# Fitting a nanobody to the charged helices of ribosomal protein L31e

A surface rich in arginine and lysine poses an awkward chemical problem. Their charged tips need water or polar partners, while their long stems and the aromatic rings between them offer greasy surfaces to cover. The helical site here, on 50S ribosomal protein L31e from Thermoprotei, mixed all of these with a few glutamates.

Target sequence: MAGELQVFRTTLTPTVRGAISKVRRWFYASFYSKVKGEAREVSKENWAKLARMLIEKSNEQGLSDKAGRVTLYYYVKDGVFVPVKAEIEAFEIKPAGKVEITFSP

Starting nanobody, 117 residues: QVQLVESGGGLVQSGDSLRLSCTASGRLSDFDALGWYRQAPGKRRELVADIVDDGRTYYADSVKGRFTISRDNTKDTVYLQMNSLKPEDTAVYYCNAMGRYDYRLYWGKGTQVTVSS

Computed backbone of the complex, before any changes:
Amino acid sequence: MAGELQVFRTTLTPTVRGAISKVRRWFYASFYSKVKGEAREVSKENWAKLARMLIEKSNEQGLSDKAGRVTLYYYVKDGVFVPVKAEIEAFEIKPAGKVEITFSP
Amino acid sequence: QVQLVESGGGLVQSGDSLRLSCTASGRLSDFDALGWYRQAPGKRRELVADIVDDGRTYYADSVKGRFTISRDNTKDTVYLQMNSLKPEDTAVYYCNAMGRYDYRLYWGKGTQVTVSS
């Protein structure tokens, strides 16, 4: 039986590419570090496939260089990382202003 | 194009040590995870050890305490130091790497390690 559906969401990053990198760091630090044996091997394969899908889809949509964040929905089955879906939110960034402060001792 | 070339395998006696090397055609910094798998005759390929780009390591229970994975980014080479070898360690050893930017798994062609009693 699969475990409960879990959610990981990145912070907003300057690029979607950077948000995907945050999902990568989370995967290795928070999940991969704890899994052993065959579950580790399969989880690595599932992560690799998910990551390629994220990169391919964001590139197809022209979103890779836009500001954004990624939300990942997944569960764990017998120690194996099993992604279900992911959402990429992308944003246009425009300047809001500039203030110069000259230090005066 | 990523290429991984293993070396250092051979025939040794029980209790001996060997050091396997895996040299990448690119920079090791271009990979998230680098590891060693092995496949004995009639068995599935199994993960022996890996090292993640932040330096954390993992070892299969059967080799923990005897094997050490390390990397040298100046030589673009990953090592597996294998001490106290046993006949059960006999296998073809494969280097594996996951690309940091393309997230593809790359495999070497393998190097044979044979441990006689």
């Amino acid at each position: 039986m699969a475990g409960e559906l879990q959610v990981f969401r990145t912070t907003l990053t300057p690029t979607v590419r950077g948000a995907i990198s945050k999902v990568r760091r989370w995967f290795y630090a928070s999940f991969y570090s704890k899994v052993k044996g065959e579950a580790r091997e399969v989880s690595k394969e599932n992560w690799a496939k998910l990551a390629r899908m994220l990169i391919e889809k964001s590139n197809e949509q022209g979103l890779s260089d836009k500001a954004g964040r990624v939300t990942l929905y997944y569960y764990v089955k017998d120690g194996v990382f099993v992604p279900v879906k992911a959402e990429i939110e992308a944003f246009e960034i425009k300047p809001a202003g500039k203030v110069e402060i000259t230090f005066s001792p | 194009q990523v290429q991984l070339v293993e070396s250092g395998g051979g025939l040794v006696q029980s209790g001996d040590s060997l050091r396997l090397s895996c040299t990448a055609s690119g920079r090791l910094s271009d990979f998230d995870a680098l590891g060693w798998y092995r496949q004995a005759p009639g068995k599935r390929r199994e993960l022996v050890a890996d090292i993640v780009d932040d330096g954390r390591t993992y070892y299969a229970d059967s080799v923990k305490g005897r094997f050490t994975i390390s990397r040298d980014n100046t030589k673009d080479t990953v090592y597996l130091q294998m001490n106290s070898l046993k006949p059960e360690d006999t296998a073809v050893y494969y280097c594996n790497a996951m690309g940091r930017y393309d997230y593809r798994l790359y495999w070497g062609k393998g190097t044979q390690v044979t441990v006689s009693s």

All structures and effects described here came from computational prediction and assessment of the interface, not from measurement. Residues are numbered sequentially along each chain, without an antibody numbering scheme. Each candidate carried one or more swaps in the nanobody and was compared with the template, the best design up to that point.

## CDR3 and its neighboring loops

The first candidate made the swap D102->T in CDR3, where the aspartate only grazed the target's R52. Predicted binding improved, and T102 entered the template. The threonine was just as peripheral, but binder L105 gained packing on target K44, while binder M98 lost its contact with target W47. Any benefit was probably indirect, perhaps through the shape of the loop.

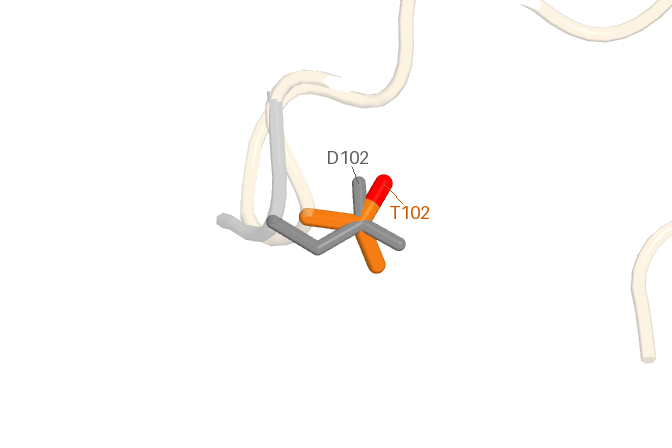
D102->T, with the old side chain gray and the new one orange; target residues, blue in these close-ups, are too distant to appear here. Only one of the repeated predictions is pictured each time, with dashes for its possible hydrogen bonds; the text follows the consensus of the predictions, so the two can differ.

Next came D32->F/D50->A/R100->E/Y103->R. D32 had formed a salt bridge with target R24, a like charge that R100 also approached. D50 had bonded to target Y32 and R40, and Y103 had rested on target W47, A51 and I55. The modelled interaction became far weaker, and the nanobody could not be placed reliably. Removing two salt bridges and an aromatic contact was a plausible cause, though no single swap could be blamed.

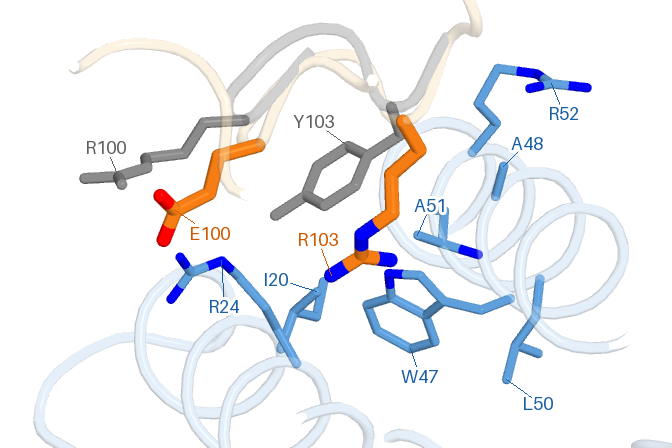
Y103->R and R100->E laid onto the template's pose, with target residues including R24, W47 and R52.

M98->I changed only a CDR3 methionine that lay against target K44 and A48. It was predicted to destabilize the complex severely, leaving no trustworthy binding geometry. Isoleucine is also hydrophobic, but it branches next to the backbone and may not have fitted a space that suited a slender, flexible chain.

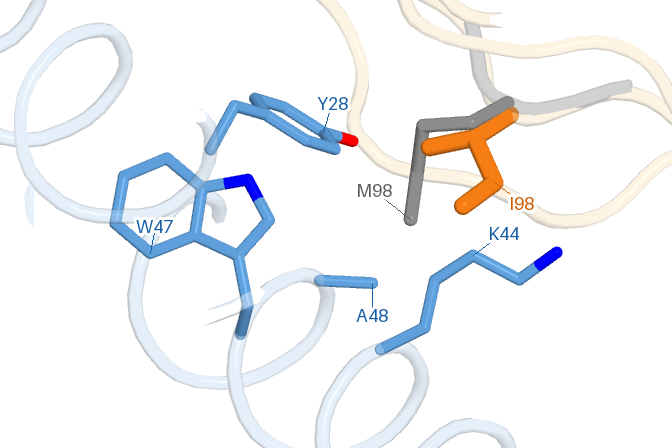
M98->I superimposed on the template's pose, beside target Y28, K44, W47 and A48.

In A33->P/Y101->W/R104->W, the alanine had brushed target Y28, the tyrosine had no steady partner, and the arginine had leaned on target R52 despite their matching charges. Predicted binding was reduced. W104 packed on R52, while P33 and W101 made only glancing contacts. Elsewhere, the binder's R44 lost a salt bridge to target E41, though its Y37 gained a hydrogen bond there. Relieving a repulsion was apparently not enough in this combination.

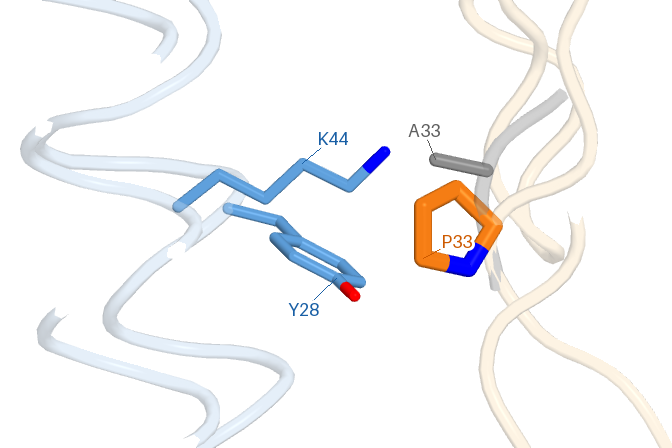
A33->P, with target Y28 and K44.

## CDR1, CDR2 and the middle of the site

The candidate D32->I/V52->I/Y58->N/L105->Q spanned all three loops. On the target, D32 had touched R24 and Y28, V52 had covered Y28 and Y32, and L105 had met K44. Y58 had lain along target K36 and R40 and hydrogen-bonded to the backbone of G37.

The modelled interaction got weaker. Both isoleucines kept the earlier packing and Q105 added a hydrogen bond to K44, but the salt bridge from position 32 was gone. N58 reached only target Y32, and the framework lost a salt bridge and a backbone hydrogen bond to target E41. These losses may have outweighed the new polar contacts.

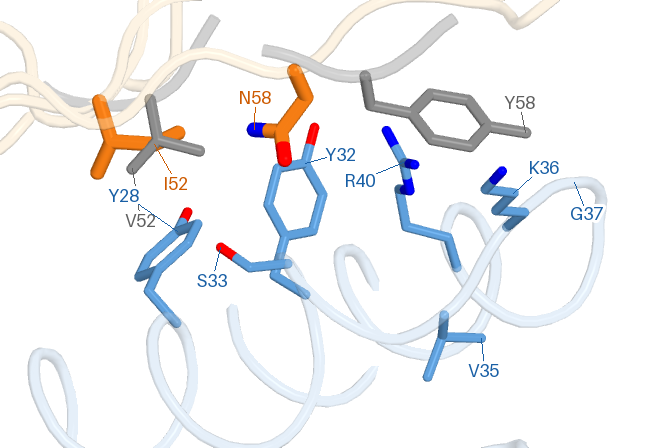
Y58->N and V52->I, with target residues including Y28, Y32, K36, G37 and R40.

D32->L/Y58->L/N96->D/L105->I revisited three of those positions and added N96, which had hydrogen-bonded to target K44. Predicted binding fell sharply, and no dependable pose emerged. An aspartate near a lysine looks attractive, but the leucines could not reproduce the polar contacts of D32 and Y58, which may have mattered more.

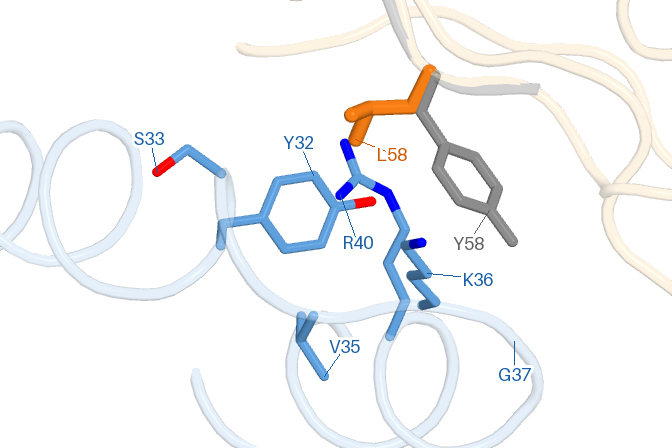
Y58->L placed on the template's pose, near target Y32, K36, G37 and R40.

L34->V shortened a CDR1 residue that had no lasting contact with the target. This swap was predicted to destabilize the complex greatly, and the nanobody's placement became uncertain. Interface contacts did not explain it. This position usually points into a nanobody's core, so the leucine may have supported the loop from beneath.

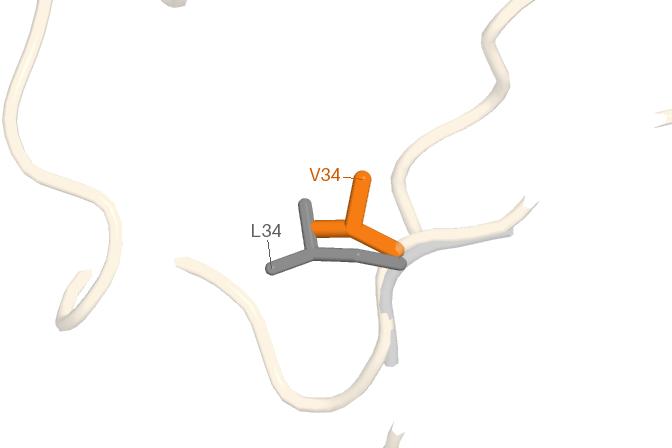
L34->V laid onto the template's pose, with no target residue near enough to draw.

F31->L/V52->I/Y101->W combined two positions lacking steady target contacts with the valine that sat on target Y28 and Y32. The modelled interaction got stronger, and all three swaps were carried forward. I52 covered the same two rings, W101 skimmed target I55, and L31 stayed out of contact.

Nearby, binder D32 gained a hydrogen bond to target Y28 and the backbone of binder A33 gained one to target K44, although binder Y37 and R56 each lost one. Fuller packing or a resettled CDR1 could have helped. Both I52 and W101 had appeared in less favorable candidates, so context seemed to matter.

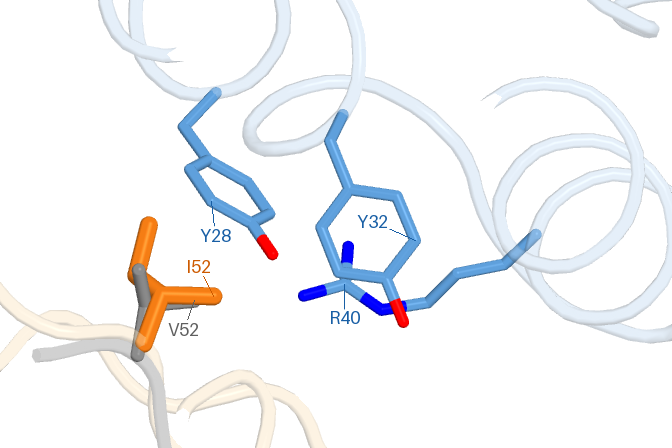
V52->I, with target Y28, Y32 and R40.

I52->V/W101->Y/T102->D/R104->L undid three accepted swaps and replaced the arginine near target R52. I52 had packed on the target's two tyrosines, while W101 and T102 had lightly touched its I55 and R52, respectively. Predicted binding was much reduced, with no reliable pose. That fitted the idea that the accepted swaps were useful, but their reversal could not be separated from the arrival of L104.

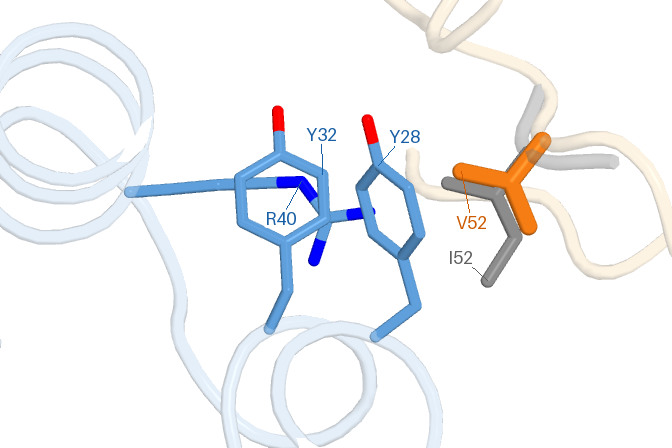
I52->V overlaid on the template's pose, with target Y28, Y32 and R40.

## Around the target's R24 and K44

M98->F put a ring in place of the methionine, which in this template touched target K44, W47 and A48. The modelled interaction weakened greatly. F98 reached more of the target, namely R24, Y28, W47, A48 and A51, but it left K44, and binder Y103 lost its packing on R24 and W47. The two rings may have competed for one patch. Together with the isoleucine result, this suggested that shape counted for more than hydrophobicity at position 98.

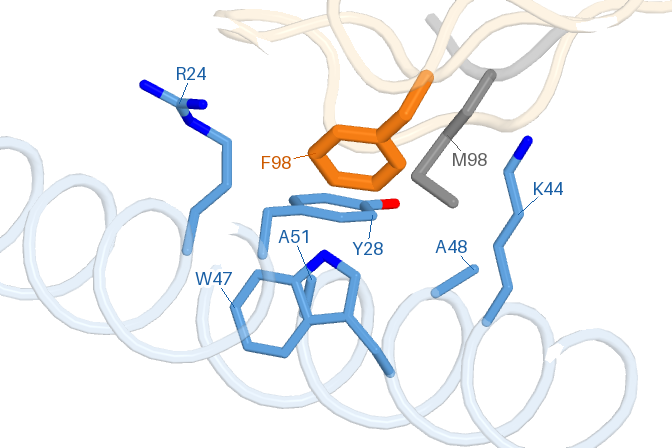
M98->F among target R24, Y28, K44, W47, A48 and A51.

With D32->E/Y58->M/R100->S, the swaps fell on an aspartate bonded to target R24 and Y28, the tyrosine lying along target K36 and R40, and the arginine near R24. A large destabilization was predicted, and the complex had no well-defined arrangement. Methionine could not supply the tyrosine's hydrogen bond to target G37, one possible cause among the three changes.

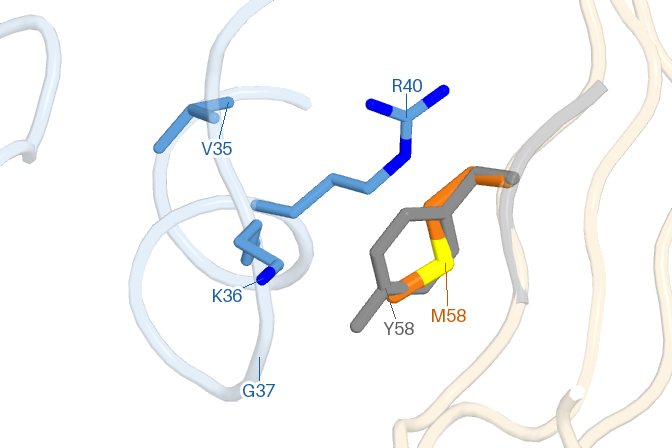
Y58->M set onto the template's pose, with target V35, K36, G37 and R40.

D53->G removed a CDR2 side chain that formed a salt bridge with target R24. Predicted binding was essentially unchanged. Glycine made no steady contact, while binder A33 gained packing on target Y28 and binder D32 lost its hydrogen bond to that ring. The bridge seemed dispensable here, perhaps because D32 still paired with the same arginine.

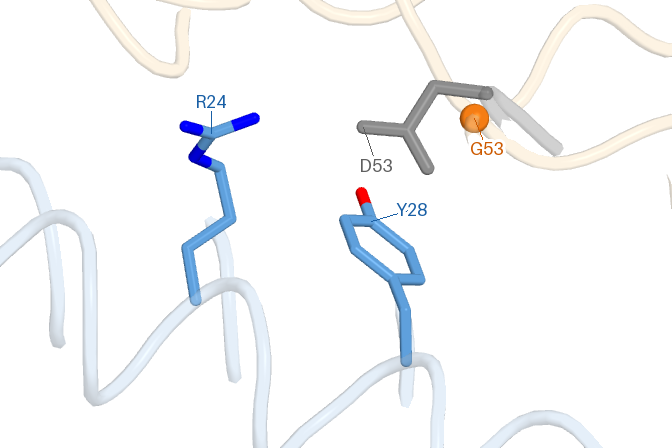
D53->G, with target R24 and Y28.

At the base of CDR3, N96->F replaced the asparagine that hydrogen-bonded to target K44. The modelled interaction was far weaker, and no credible pose remained. A phenyl ring cannot offer that bond, and its bulk probably crowded the lysine's charged tip.

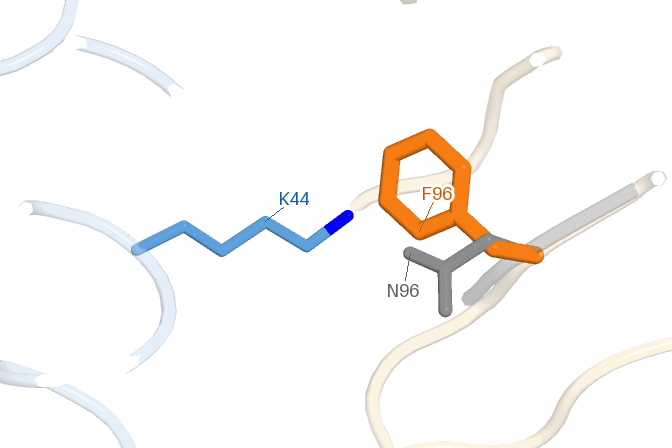
N96->F laid onto the template's pose, next to target K44.

D32->V/A33->P/D53->E/L105->N involved both of the aspartates paired with target R24. A33 had contacted target K44, and L105 now rested on target E45 and A48. The set was predicted to stabilize the complex and became the new template.

E53 formed salt bridges with both R24 and R25 of the target, P33 packed on its Y28, and N105 hydrogen-bonded to its E45. V32 had no steady partner. Binder Y37 and R56 regained their hydrogen bonds, and the backbone of R100 added one to R24. The glutamate's longer reach plausibly made up for losing D32, though no swap in this set was tested alone.

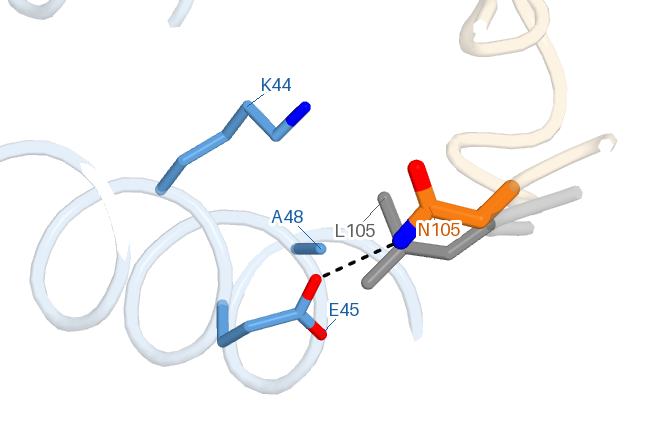
L105->N, with target K44, E45 and A48.

## The patch around the target's W47

The candidate D50->E/W101->F/Y103->T/R104->T changed two lightly engaged residues, W101 and R104, and two well-connected ones. D50 had bonded to target Y32 and R40. Y103 had nestled among target I20, R24, W47, A51 and I55, with a hydrogen bond to R24.

Predicted binding dropped steeply. E50 kept its partners and added a salt bridge to target K44, and T103 hydrogen-bonded to target A48 and R52. However, the ring's broad packing vanished, and binder L47 lost its hold on target R40 and E41. Extra polar bonds apparently did not repay the lost packing.

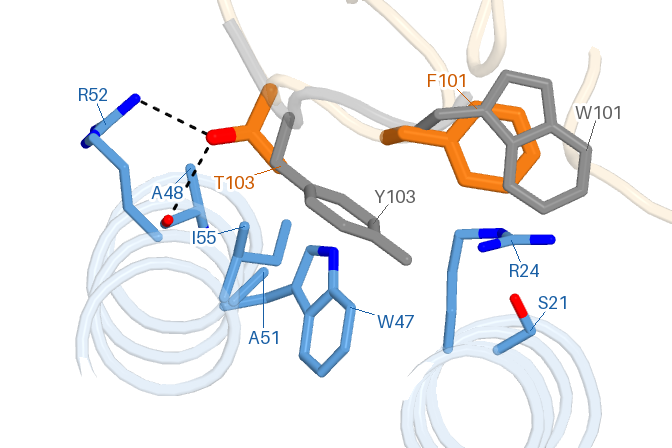
Y103->T and W101->F, with target residues including R24, W47, A48, R52 and I55.

L34->M/E53->D/Y103->F/N105->L altered the same tyrosine, the noncontacting L34, the glutamate bridging target R24 and R25, and the asparagine bonded to target E45. The complex was predicted to be much less stable. F103 retained most of the packing but lost target I20 and the hydrogen bond to R24. D53 reached only R24, and L105 gave up the bond to E45. These polar losses may have added up, and position 34 had already proved sensitive to a different swap.

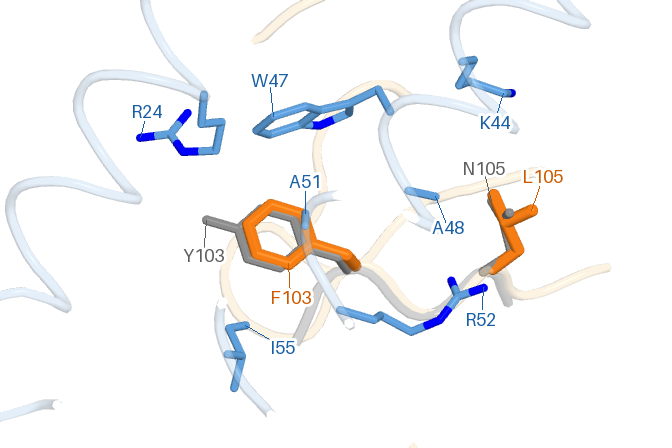
Y103->F and N105->L, with target residues including R24, K44, W47 and I55.

D50->T/Y58->F/Y103->R replaced the acid paired with target R40, the tyrosine bonded to target G37, and the tyrosine on the W47 patch. The modelled interaction became much weaker, without a pose firm enough to interpret. The swaps removed a negative charge and introduced a positive one near target R24 and R52, probably a poor match for this basic surface.

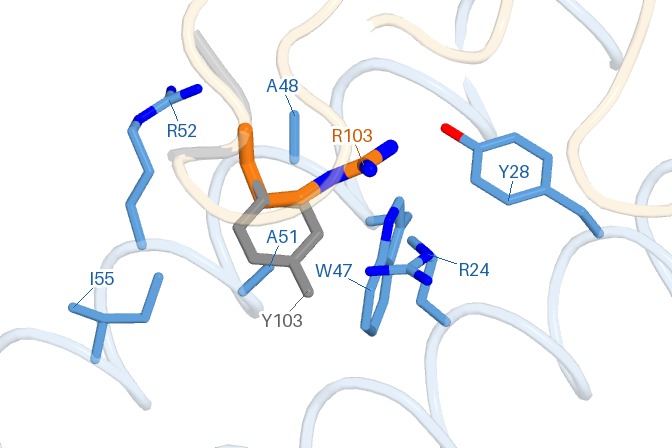
Y103->R superimposed on the template's pose, with target residues including R24, W47, R52 and I55.

## The interface as a whole

The best design was the template produced by D32->V/A33->P/D53->E/L105->N, which also carried F31->L, V52->I, Y101->W and D102->T. Its predicted binding was far better than that of the starting nanobody, and its interface was modelled with confidence.

Final sequence: QVQLVESGGGLVQSGDSLRLSCTASGRLSDLVPLGWYRQAPGKRRELVADIIEDGRTYYADSVKGRFTISRDNTKDTVYLQMNSLKPEDTAVYYCNAMGRWTYRNYWGKGTQVTVSS

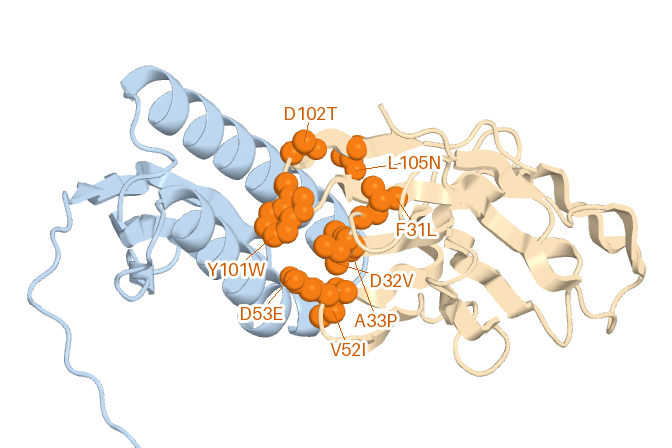
The whole final complex, with the target pale blue, the binder pale orange and side chains that differ from the start as orange spheres.

The predictions favored a binder with well-fitted packing at a few positions. These were a tyrosine at 103 on the target's W47 patch, a flexible methionine at 98 against its K44 and A48, and an aliphatic residue such as isoleucine at 52 over its Y28 and Y32. A tyrosine at 58 lay along target K36 and R40, while framework Y37 and L47 covered target E41.

Around that packing, they favored polar partners for the target's charges: aspartate at 50 for R40, asparagine at 96 for K44 and, as part of one combination with V32 and P33, glutamate at 53 for R24 and R25 and asparagine at 105 for E45.

The clearest things to avoid came from single swaps: isoleucine or phenylalanine at 98, a bulky ring at 96, and valine in place of L34. Every candidate that replaced D50, Y58 or Y103 also had reduced predicted binding, although always alongside other swaps. On this target, the predictions tended to favor new contacts only when the established packing survived.